Client: The target is a bacterial carboxylesterase, and the starting design is a 68-residue minibinder. How does it sit?

Target: MLQTIEINPKLSPSASVIWLHGLGASGHDFFDIVPQLNLPKELNVRFVFPHAPVRAVKYAGGAKIRAWFDIVDINHRVGEDEAGIRESEKLIGHLIEKELAQKIPSQKIILAGFSQGGVMALQCGLRYPKKLAGILVLSAWLPLTHSVVSERNAANQQTPILMLHGTDDDLVPLSWAEESCDYLQKIGYHAKLSSYPMQHTVCPEEITMIGKWLRDLLL

Starting design: REVRRRAKVSKRPLEERFEFFYYFLRGGGPSFEEYMEYYEEYDYDDDYDDEETERRFPDYDVYAVTFE

In silico complex, binder last:
Amino acid sequence: MLQTIEINPKLSPSASVIWLHGLGASGHDFFDIVPQLNLPKELNVRFVFPHAPVRAVKYAGGAKIRAWFDIVDINHRVGEDEAGIRESEKLIGHLIEKELAQKIPSQKIILAGFSQGGVMALQCGLRYPKKLAGILVLSAWLPLTHSVVSERNAANQQTPILMLHGTDDDLVPLSWAEESCDYLQKIGYHAKLSSYPMQHTVCPEEITMIGKWLRDLLL
Amino acid sequence: REVRRRAKVSKRPLEERFEFFYYFLRGGGPSFEEYMEYYEEYDYDDDYDDEETERRFPDYDVYAVTFE
Repeated sequence: MLQTIEINPKLSPSASVIWLHGLGASGHDFFDIVPQLNLPKELNVRFVFPHAPVRAVKYAGGAKIRAWFDIVDINHRVGEDEAGIRESEKLIGHLIEKELAQKIPSQKIILAGFSQGGVMALQCGLRYPKKLAGILVLSAWLPLTHSVVSERNAANQQTPILMLHGTDDDLVPLSWAEESCDYLQKIGYHAKLSSYPMQHTVCPEEITMIGKWLRDLLL
Repeated sequence: REVRRRAKVSKRPLEERFEFFYYFLRGGGPSFEEYMEYYEEYDYDDDYDDEETERRFPDYDVYAVTFE
């Protein structure tokens, strides 16, 4: 079971957001976003920020850092670590099951992630056998594209997918998000992509959009 | 067994964390050792800062969750 940072409402939670950090970061990386989302406290949304496993990463010279999967080149079409992606998918699935065991219904659970974490939000969310509230994909791309049609679960065919990206992102080019969103739409998903004038990061306008999107889904 | 402890919050701005990490991944920025020192300096599971947590998260309770 992954270790986590939890941000809990004062009253019993009625919804959860599982938020997956990027390569080399930790569960601490995004938790400051929560007060900036301006969610009504009456929604009683809890946030779960898991720490990715520590693994040797080839692109970092074999250094052991928190990563959902290995990177050999920043071009994701080179040496995509399918085994690492699937291992992390299992670990994240256990976090979803933990929310269900705490009586939060799957349709009140959001998977969110940034960069590698956004990749994992798509990997897990499209395949999860119970309907989720939404999939939030920040500065990321669709992994294991060849396997999506055969492995996807009908429970999430209608689940909203929001992709947000920097126009000037030179680590994860906007075109990768555009290609991913276009493909998802062609195979019937409700995927939408918006972009902002920024690099590989988050910006205030994006955070405002996330807050509105979450509010609309969790009412 | 699941263990919950109050989490120490980072004083480092969200934007600063992405900028430093961005340069690390891109190359030409900090070495891996410099990156690890930067993040370890701001890793906060060592202590609780209830005043900072209450100020930044007034409507929430913040926990680190680990297993024995």

Consultant: Every structure and every verdict on binding here comes from computation, not measurement. The binder's second strand pairs with the target's N-terminal strand, while binder Phe57 and Tyr60 rest around target Ile7. Its first helix places Phe18 against target Phe30 and Phe114, and Tyr22 beside target Asp170 and Leu171. Its second helix reaches target Gly24, Ala63 and Ile65.

Client: With that as the incumbent, what comes of mutating binder arginine 4 to methionine and leucine 25 to isoleucine?

Consultant: The mutant ranks about the same, so the incumbent stays. In the first strand, Met4 gives up a salt bridge to target Glu6 but also removes a positive charge near target Arg46, effects that may cancel. Ile25 touches target Leu171 as leucine does.

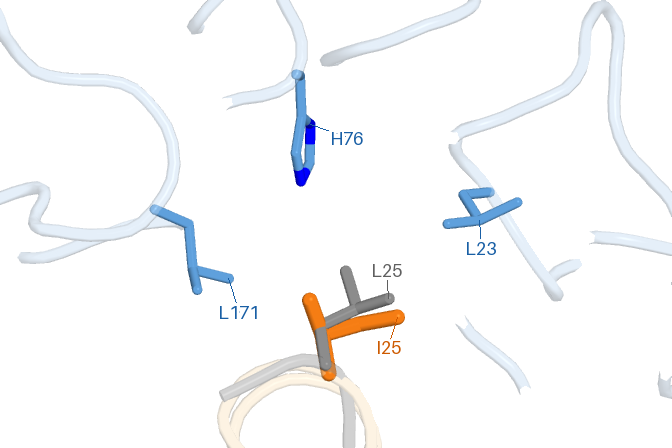
Leucine 25 to isoleucine, with the old side chain gray, the new one orange, and target Leu23, His76 and Leu171 blue. Dashes in these pictures mark polar contacts in a single prediction; only those that persist from model to model count as bonds in the text.

Client: What about phenylalanine 18 to leucine with phenylalanine 21 to threonine?

Consultant: This mutant ranks far better and becomes the incumbent. Both positions are in the first helix. Leu18 keeps the ring's target partners, Phe30, Phe114, Thr201 and Val202, whereas Thr21 leaves target Gly24 and only grazes Leu23. Two aromatic rings may crowd this surface, but the contacts don't explain so large a gain, and neither mutation can be credited alone.

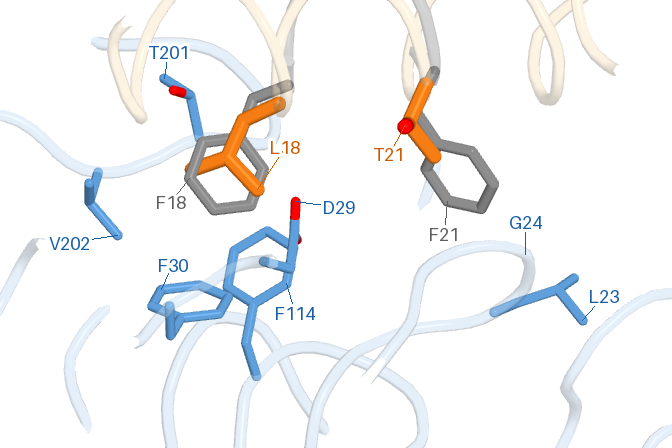
Phenylalanine 18 to leucine and phenylalanine 21 to threonine, with target Leu23, Gly24, Phe30, Phe114 and Val202.

Client: And serine 10 to proline with tyrosine 22 to glutamine?

Consultant: The pair is predicted to be tolerated, without displacing the incumbent. Pro10, in a loop, settles against target Phe31, which serine hardly reaches. Gln22 loses hydrogen bonds to target Asp170 and Gln199 but makes one to the backbone of His200. A gain at one site could be masking a loss at the other.

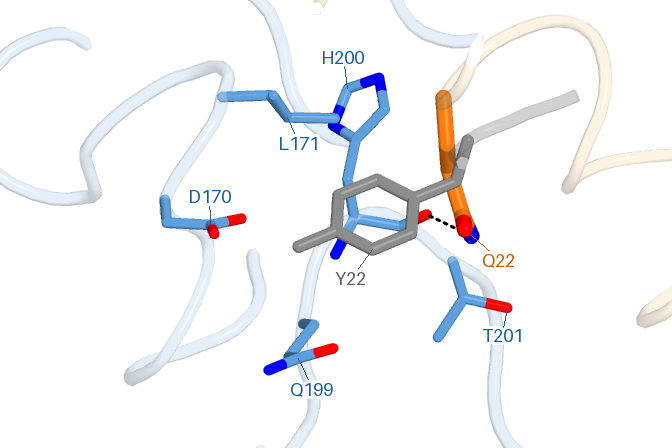
Tyrosine 22 to glutamine, beside target Asp170, Leu171, Gln199 and His200.

Client: How do tyrosine 35 to valine and phenylalanine 67 to valine fare?

Consultant: They are predicted to weaken binding and are dropped. In the second helix, Tyr35 lies on target Gly24 and hydrogen-bonds to its backbone; valine, short and without a hydroxyl, makes no lasting contact. In the second strand, Val67 keeps target Met1 but loses Gln3. Either loss of reach could matter.

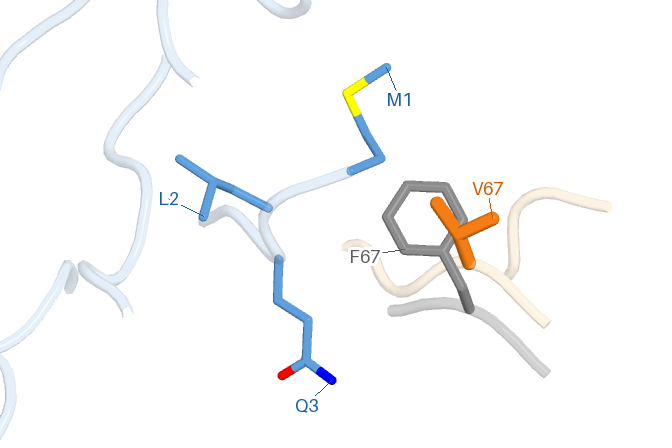
Phenylalanine 67 to valine, near target Met1, Leu2 and Gln3.

Client: What of phenylalanine 57 to aspartate with phenylalanine 67 to tyrosine?

Consultant: That mutant comes out behind in the prediction. The loop residue Phe57 covers target Ile7, Phe31, Asp32 and Pro35, a mostly nonpolar patch with one acid, and aspartate holds none of it. Binder Arg56 also loses its salt bridge to target Asp32. Tyr67 trades target Gln3 for a hydrogen bond to Lys98, so the uncovered patch seems the likelier cause.

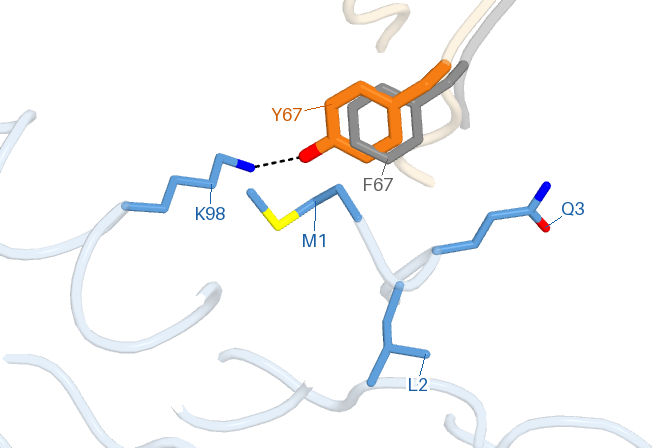
Phenylalanine 67 to tyrosine, with target Met1, Gln3 and Lys98.

Client: Serine 10 to asparagine, together with tyrosine 60 to tryptophan?

Consultant: The ranking is essentially unchanged, and neither is kept. Asn10 only brushes target Phe31 and Asp32. In its loop, Trp60 preserves tyrosine's contacts with target Ile7, Asn8, Pro9 and Val34 and adds Phe47, so there appears to be room for a larger ring, with no evident reward.

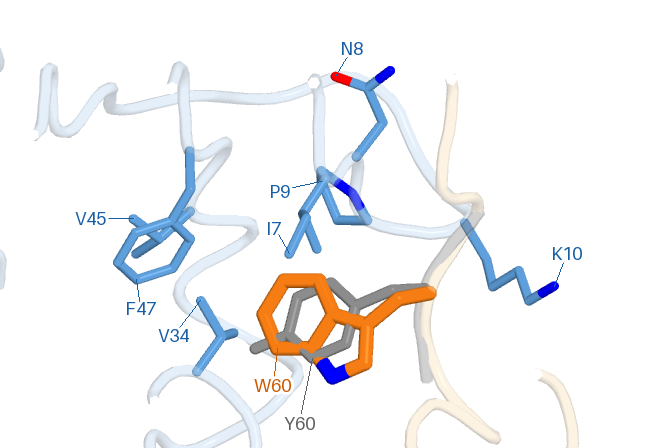
Tyrosine 60 to tryptophan, among target Ile7, Pro9, Val34 and Phe47.

Client: How about valine 9 to leucine and serine 10 to proline?

Consultant: Together they are predicted to strengthen binding, and both join the incumbent. Leu9 keeps valine's contact with target Phe31, and Pro10 now leans on the same ring. A longer hydrophobic side chain and a stiffer loop may cradle it better. Elsewhere, binder Leu25 gains a backbone hydrogen bond to target Tyr59, and binder Tyr63 a hydrogen bond to target Glu6.

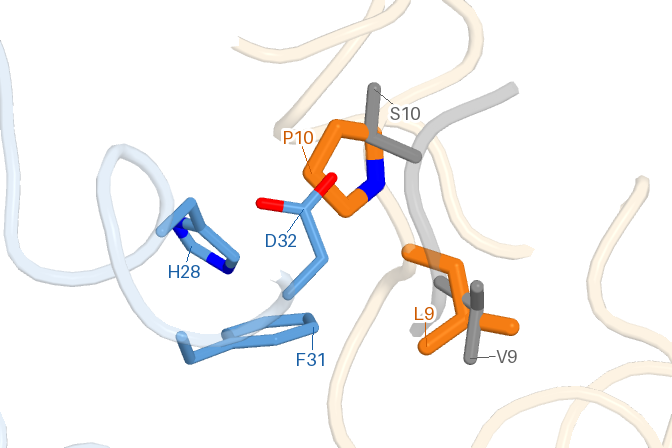
Valine 9 to leucine and serine 10 to proline, by target His28, Phe31 and Asp32.

Client: What happens with leucine 25 to glutamine and aspartate 43 to tyrosine?

Consultant: They come out level in the prediction, so the incumbent stands. Gln25 still lies against target Leu23 and Leu171, though the backbone bond to Tyr59 goes. In the second helix, Asp43 scarcely meets target His28, and tyrosine finds no stable partner, so probably little is at stake there.

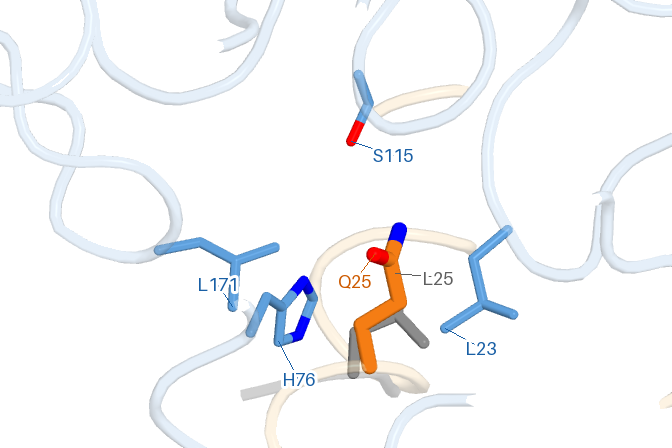
Leucine 25 to glutamine, with target Leu23, His76, Ser115 and Leu171.

Client: And phenylalanine 32 to valine with aspartate 43 to glutamate?

Consultant: This mutant comes out ahead in the prediction and takes over as incumbent. Val32, in the second helix, keeps target Ala63 but lets go of Ile65, and Glu43 has no persistent target contact. Binder Tyr63 also sheds contacts with target Glu6 and Asn8. These losses don't account for the improvement.

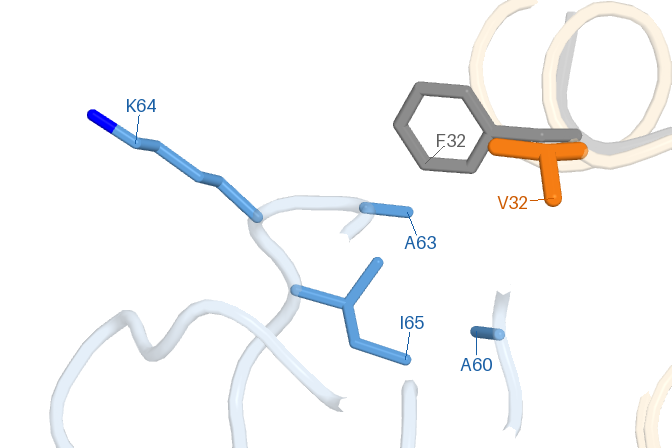
Phenylalanine 32 to valine, near target Ala63, Lys64 and Ile65.

Client: What does tyrosine 22 to glutamine do alongside phenylalanine 67 to tyrosine?

Consultant: The combination is predicted to diminish binding. Gln22 stays on target Leu171 and His200 but loses Gln199 and the hydrogen bond to Asp170, and binder Leu25 loses its bond to target Tyr59. Tyr67 again exchanges target Gln3 for Lys98. Glutamine may be too small to span the surface that tyrosine covers.

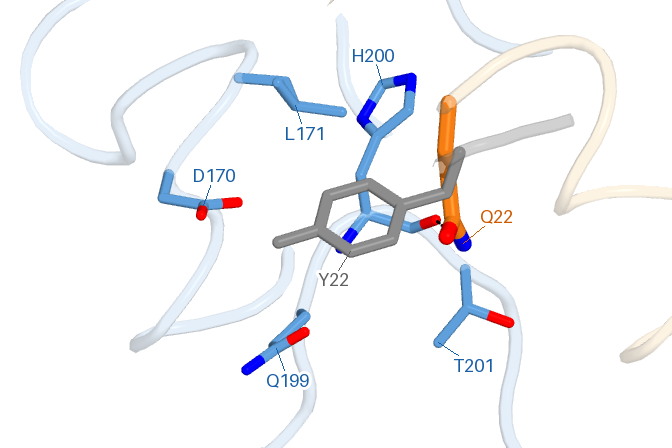
Tyrosine 22 to glutamine, facing target Asp170, Leu171, Gln199 and His200.

Client: And tyrosine 22 to glutamine with methionine 36 to tyrosine?

Consultant: It ranks worse than the incumbent. Gln22 swaps the hydrogen bond with target Asp170 for one with the His200 backbone. Position 36, in the second helix, is peripheral, skimming target Lys64 as methionine and Ile65 as tyrosine. That suggests position 22 is responsible, although binder Tyr35 also loses its packing against target Gly24.

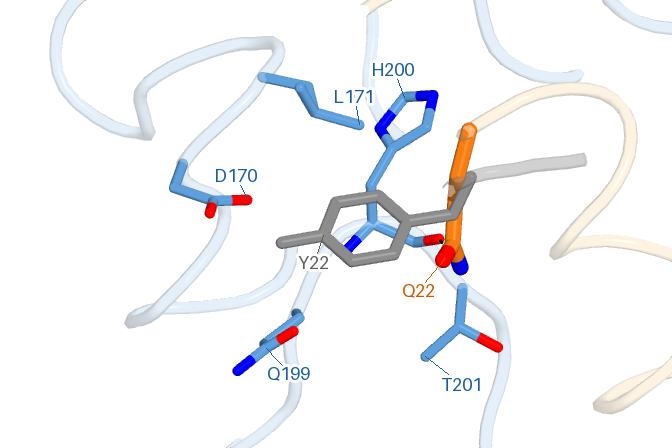
Tyrosine 22 to glutamine, with target Asp170, Leu171, His200 and Thr201.

Client: How does glutamate 15 to threonine fare with tyrosine 23 to alanine?

Consultant: They are predicted to be tolerated, with no gain, and aren't carried forward. Both lie on the first helix at the rim of the interface. Thr15, like glutamate, only grazes target Thr201 and Val202, and Ala23 gives up a faint contact with target Gln199. Even a large ring seems dispensable when it touches so little.

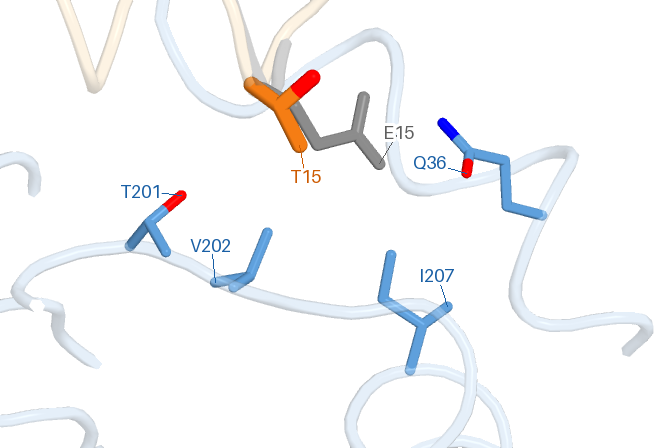
Glutamate 15 to threonine, near target Thr201, Val202 and Ile207.

Client: What about tyrosine 22 to glutamine plus valine 32 to glutamate?

Consultant: That pair is predicted to be damaging. Gln22 again lacks the bond to target Asp170, while Glu32 shifts from target Ala63 to Lys64 without forming a salt bridge. Glutamine has now fallen behind with three different partners, which implicates the missing tyrosine; its earlier tie may reflect compensation by Pro10.

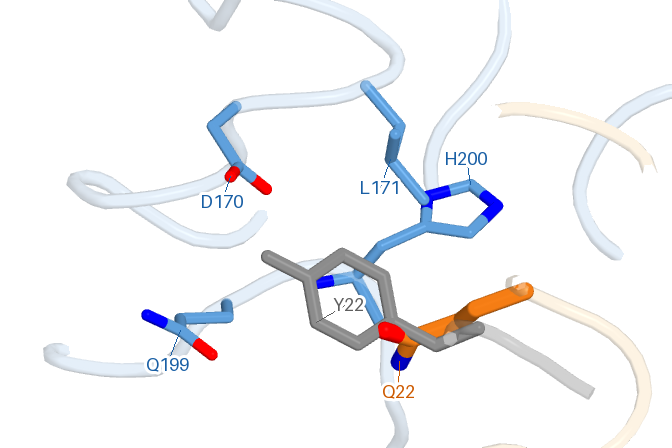
Tyrosine 22 to glutamine, alongside target Asp170, Leu171, Gln199 and His200.

Client: Glutamate 15 to threonine with phenylalanine 67 to tyrosine?

Consultant: This one ranks level with the incumbent, which stays. Thr15 remains marginal, and Tyr67 keeps target Met1 while its hydroxyl bonds to Lys98. Tyrosine thus looks acceptable here, suggesting that the earlier setbacks involving it owe more to its companions, binder Asp57 and Gln22.

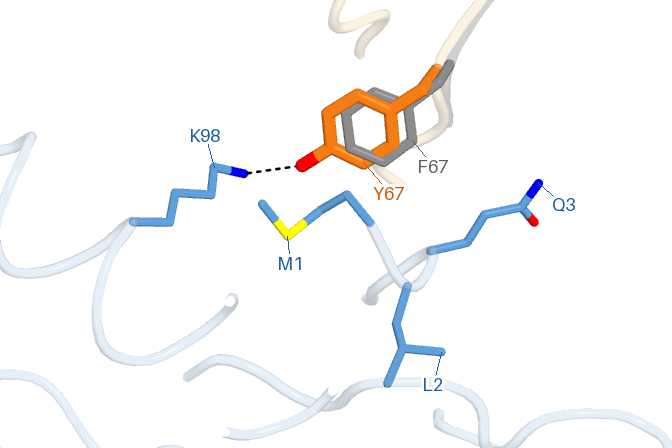
Phenylalanine 67 to tyrosine, beside target Met1, Leu2, Gln3 and Lys98.

Client: What comes of proline 10 to histidine and phenylalanine 57 to aspartate?

Consultant: The mutant ranks far worse. Pro10 and Phe57 both rest on target Phe31 and Asp32; His10 hardly reaches Phe31, and Asp57 abandons the patch. The salt bridge from binder Arg56 to target Asp32 goes, as does the backbone bond from binder Tyr60 to target Lys10. Removing two supports from one patch may explain the size of the drop.

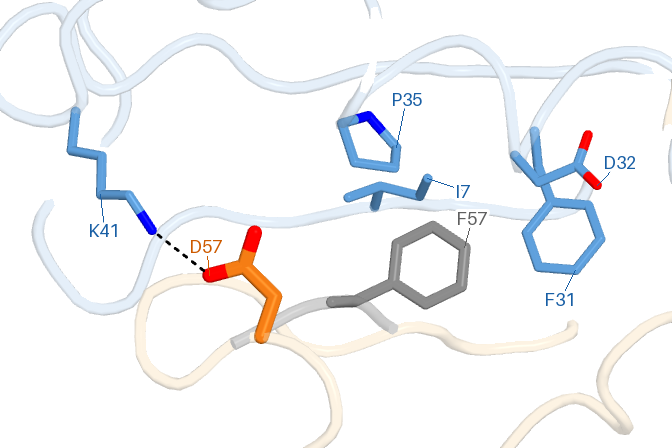
Phenylalanine 57 to aspartate, with target Ile7, Phe31, Asp32 and Pro35.

Client: And glutamate 2 to lysine with arginine 17 to methionine?

Consultant: Binding is predicted to weaken, so the incumbent holds. In the first strand, Lys2 replaces a salt bridge to target Lys98 with one to Glu6. In the first helix, Arg17 pairs with target Asp29 and Asp32 and bonds to the Asp29 backbone, while uncharged methionine merely touches Asp29. Losing that charge pairing is the more plausible cost.

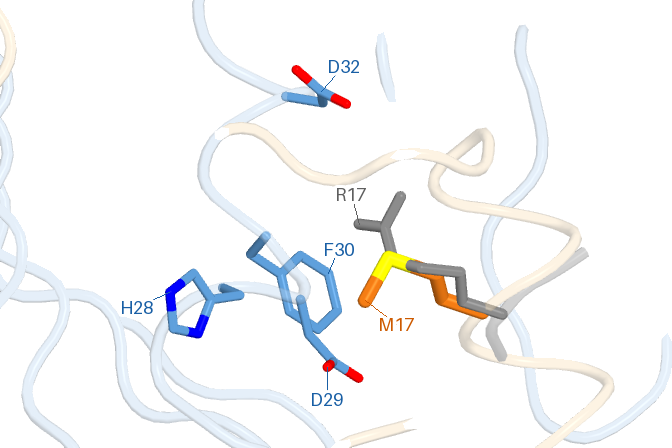
Arginine 17 to methionine, near target Asp29, Phe30 and Asp32.

Client: Which design is best overall?

Consultant: The incumbent carrying Leu9, Pro10, Leu18, Thr21, Val32 and Glu43. It ranks far better than the start, and its interface is predicted with confidence.

Final design: REVRRRAKLPKRPLEERLEFTYYFLRGGGPSVEEYMEYYEEYEYDDDYDDEETERRFPDYDVYAVTFE

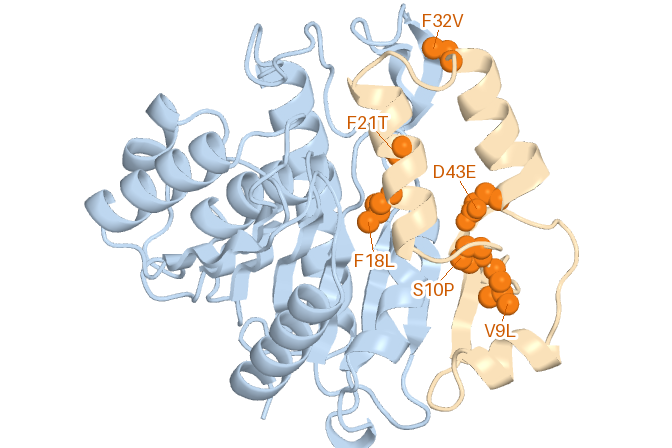
The whole final complex, with the target pale blue, the binder pale orange and side chains that differ from the start as orange spheres.

Client: So what does this target want from a binder?

Consultant: The predictions favor nonpolar cover for target Phe31, supplied by binder Leu9, Pro10 and Phe57, next to the paired strands and an aromatic ring at binder position 60. On the binder's helices they favor smaller residues over phenylalanine at 18 and 21, taken together, and at 32 in the company of Glu43. They also favor keeping long side chains with polar partners: binder Arg17 for target Asp29 and Asp32, binder Tyr22 for target Asp170, and probably binder Tyr35 for target Gly24.

Since the mutations come in pairs, these individual roles are inferences. The predictions argue most against aspartate at binder position 57, especially with histidine at 10, and also against glutamine at 22, methionine at 17 with lysine at 2, and valines at both 35 and 67. Binder positions 4, 15, 23 and 25 look more forgiving.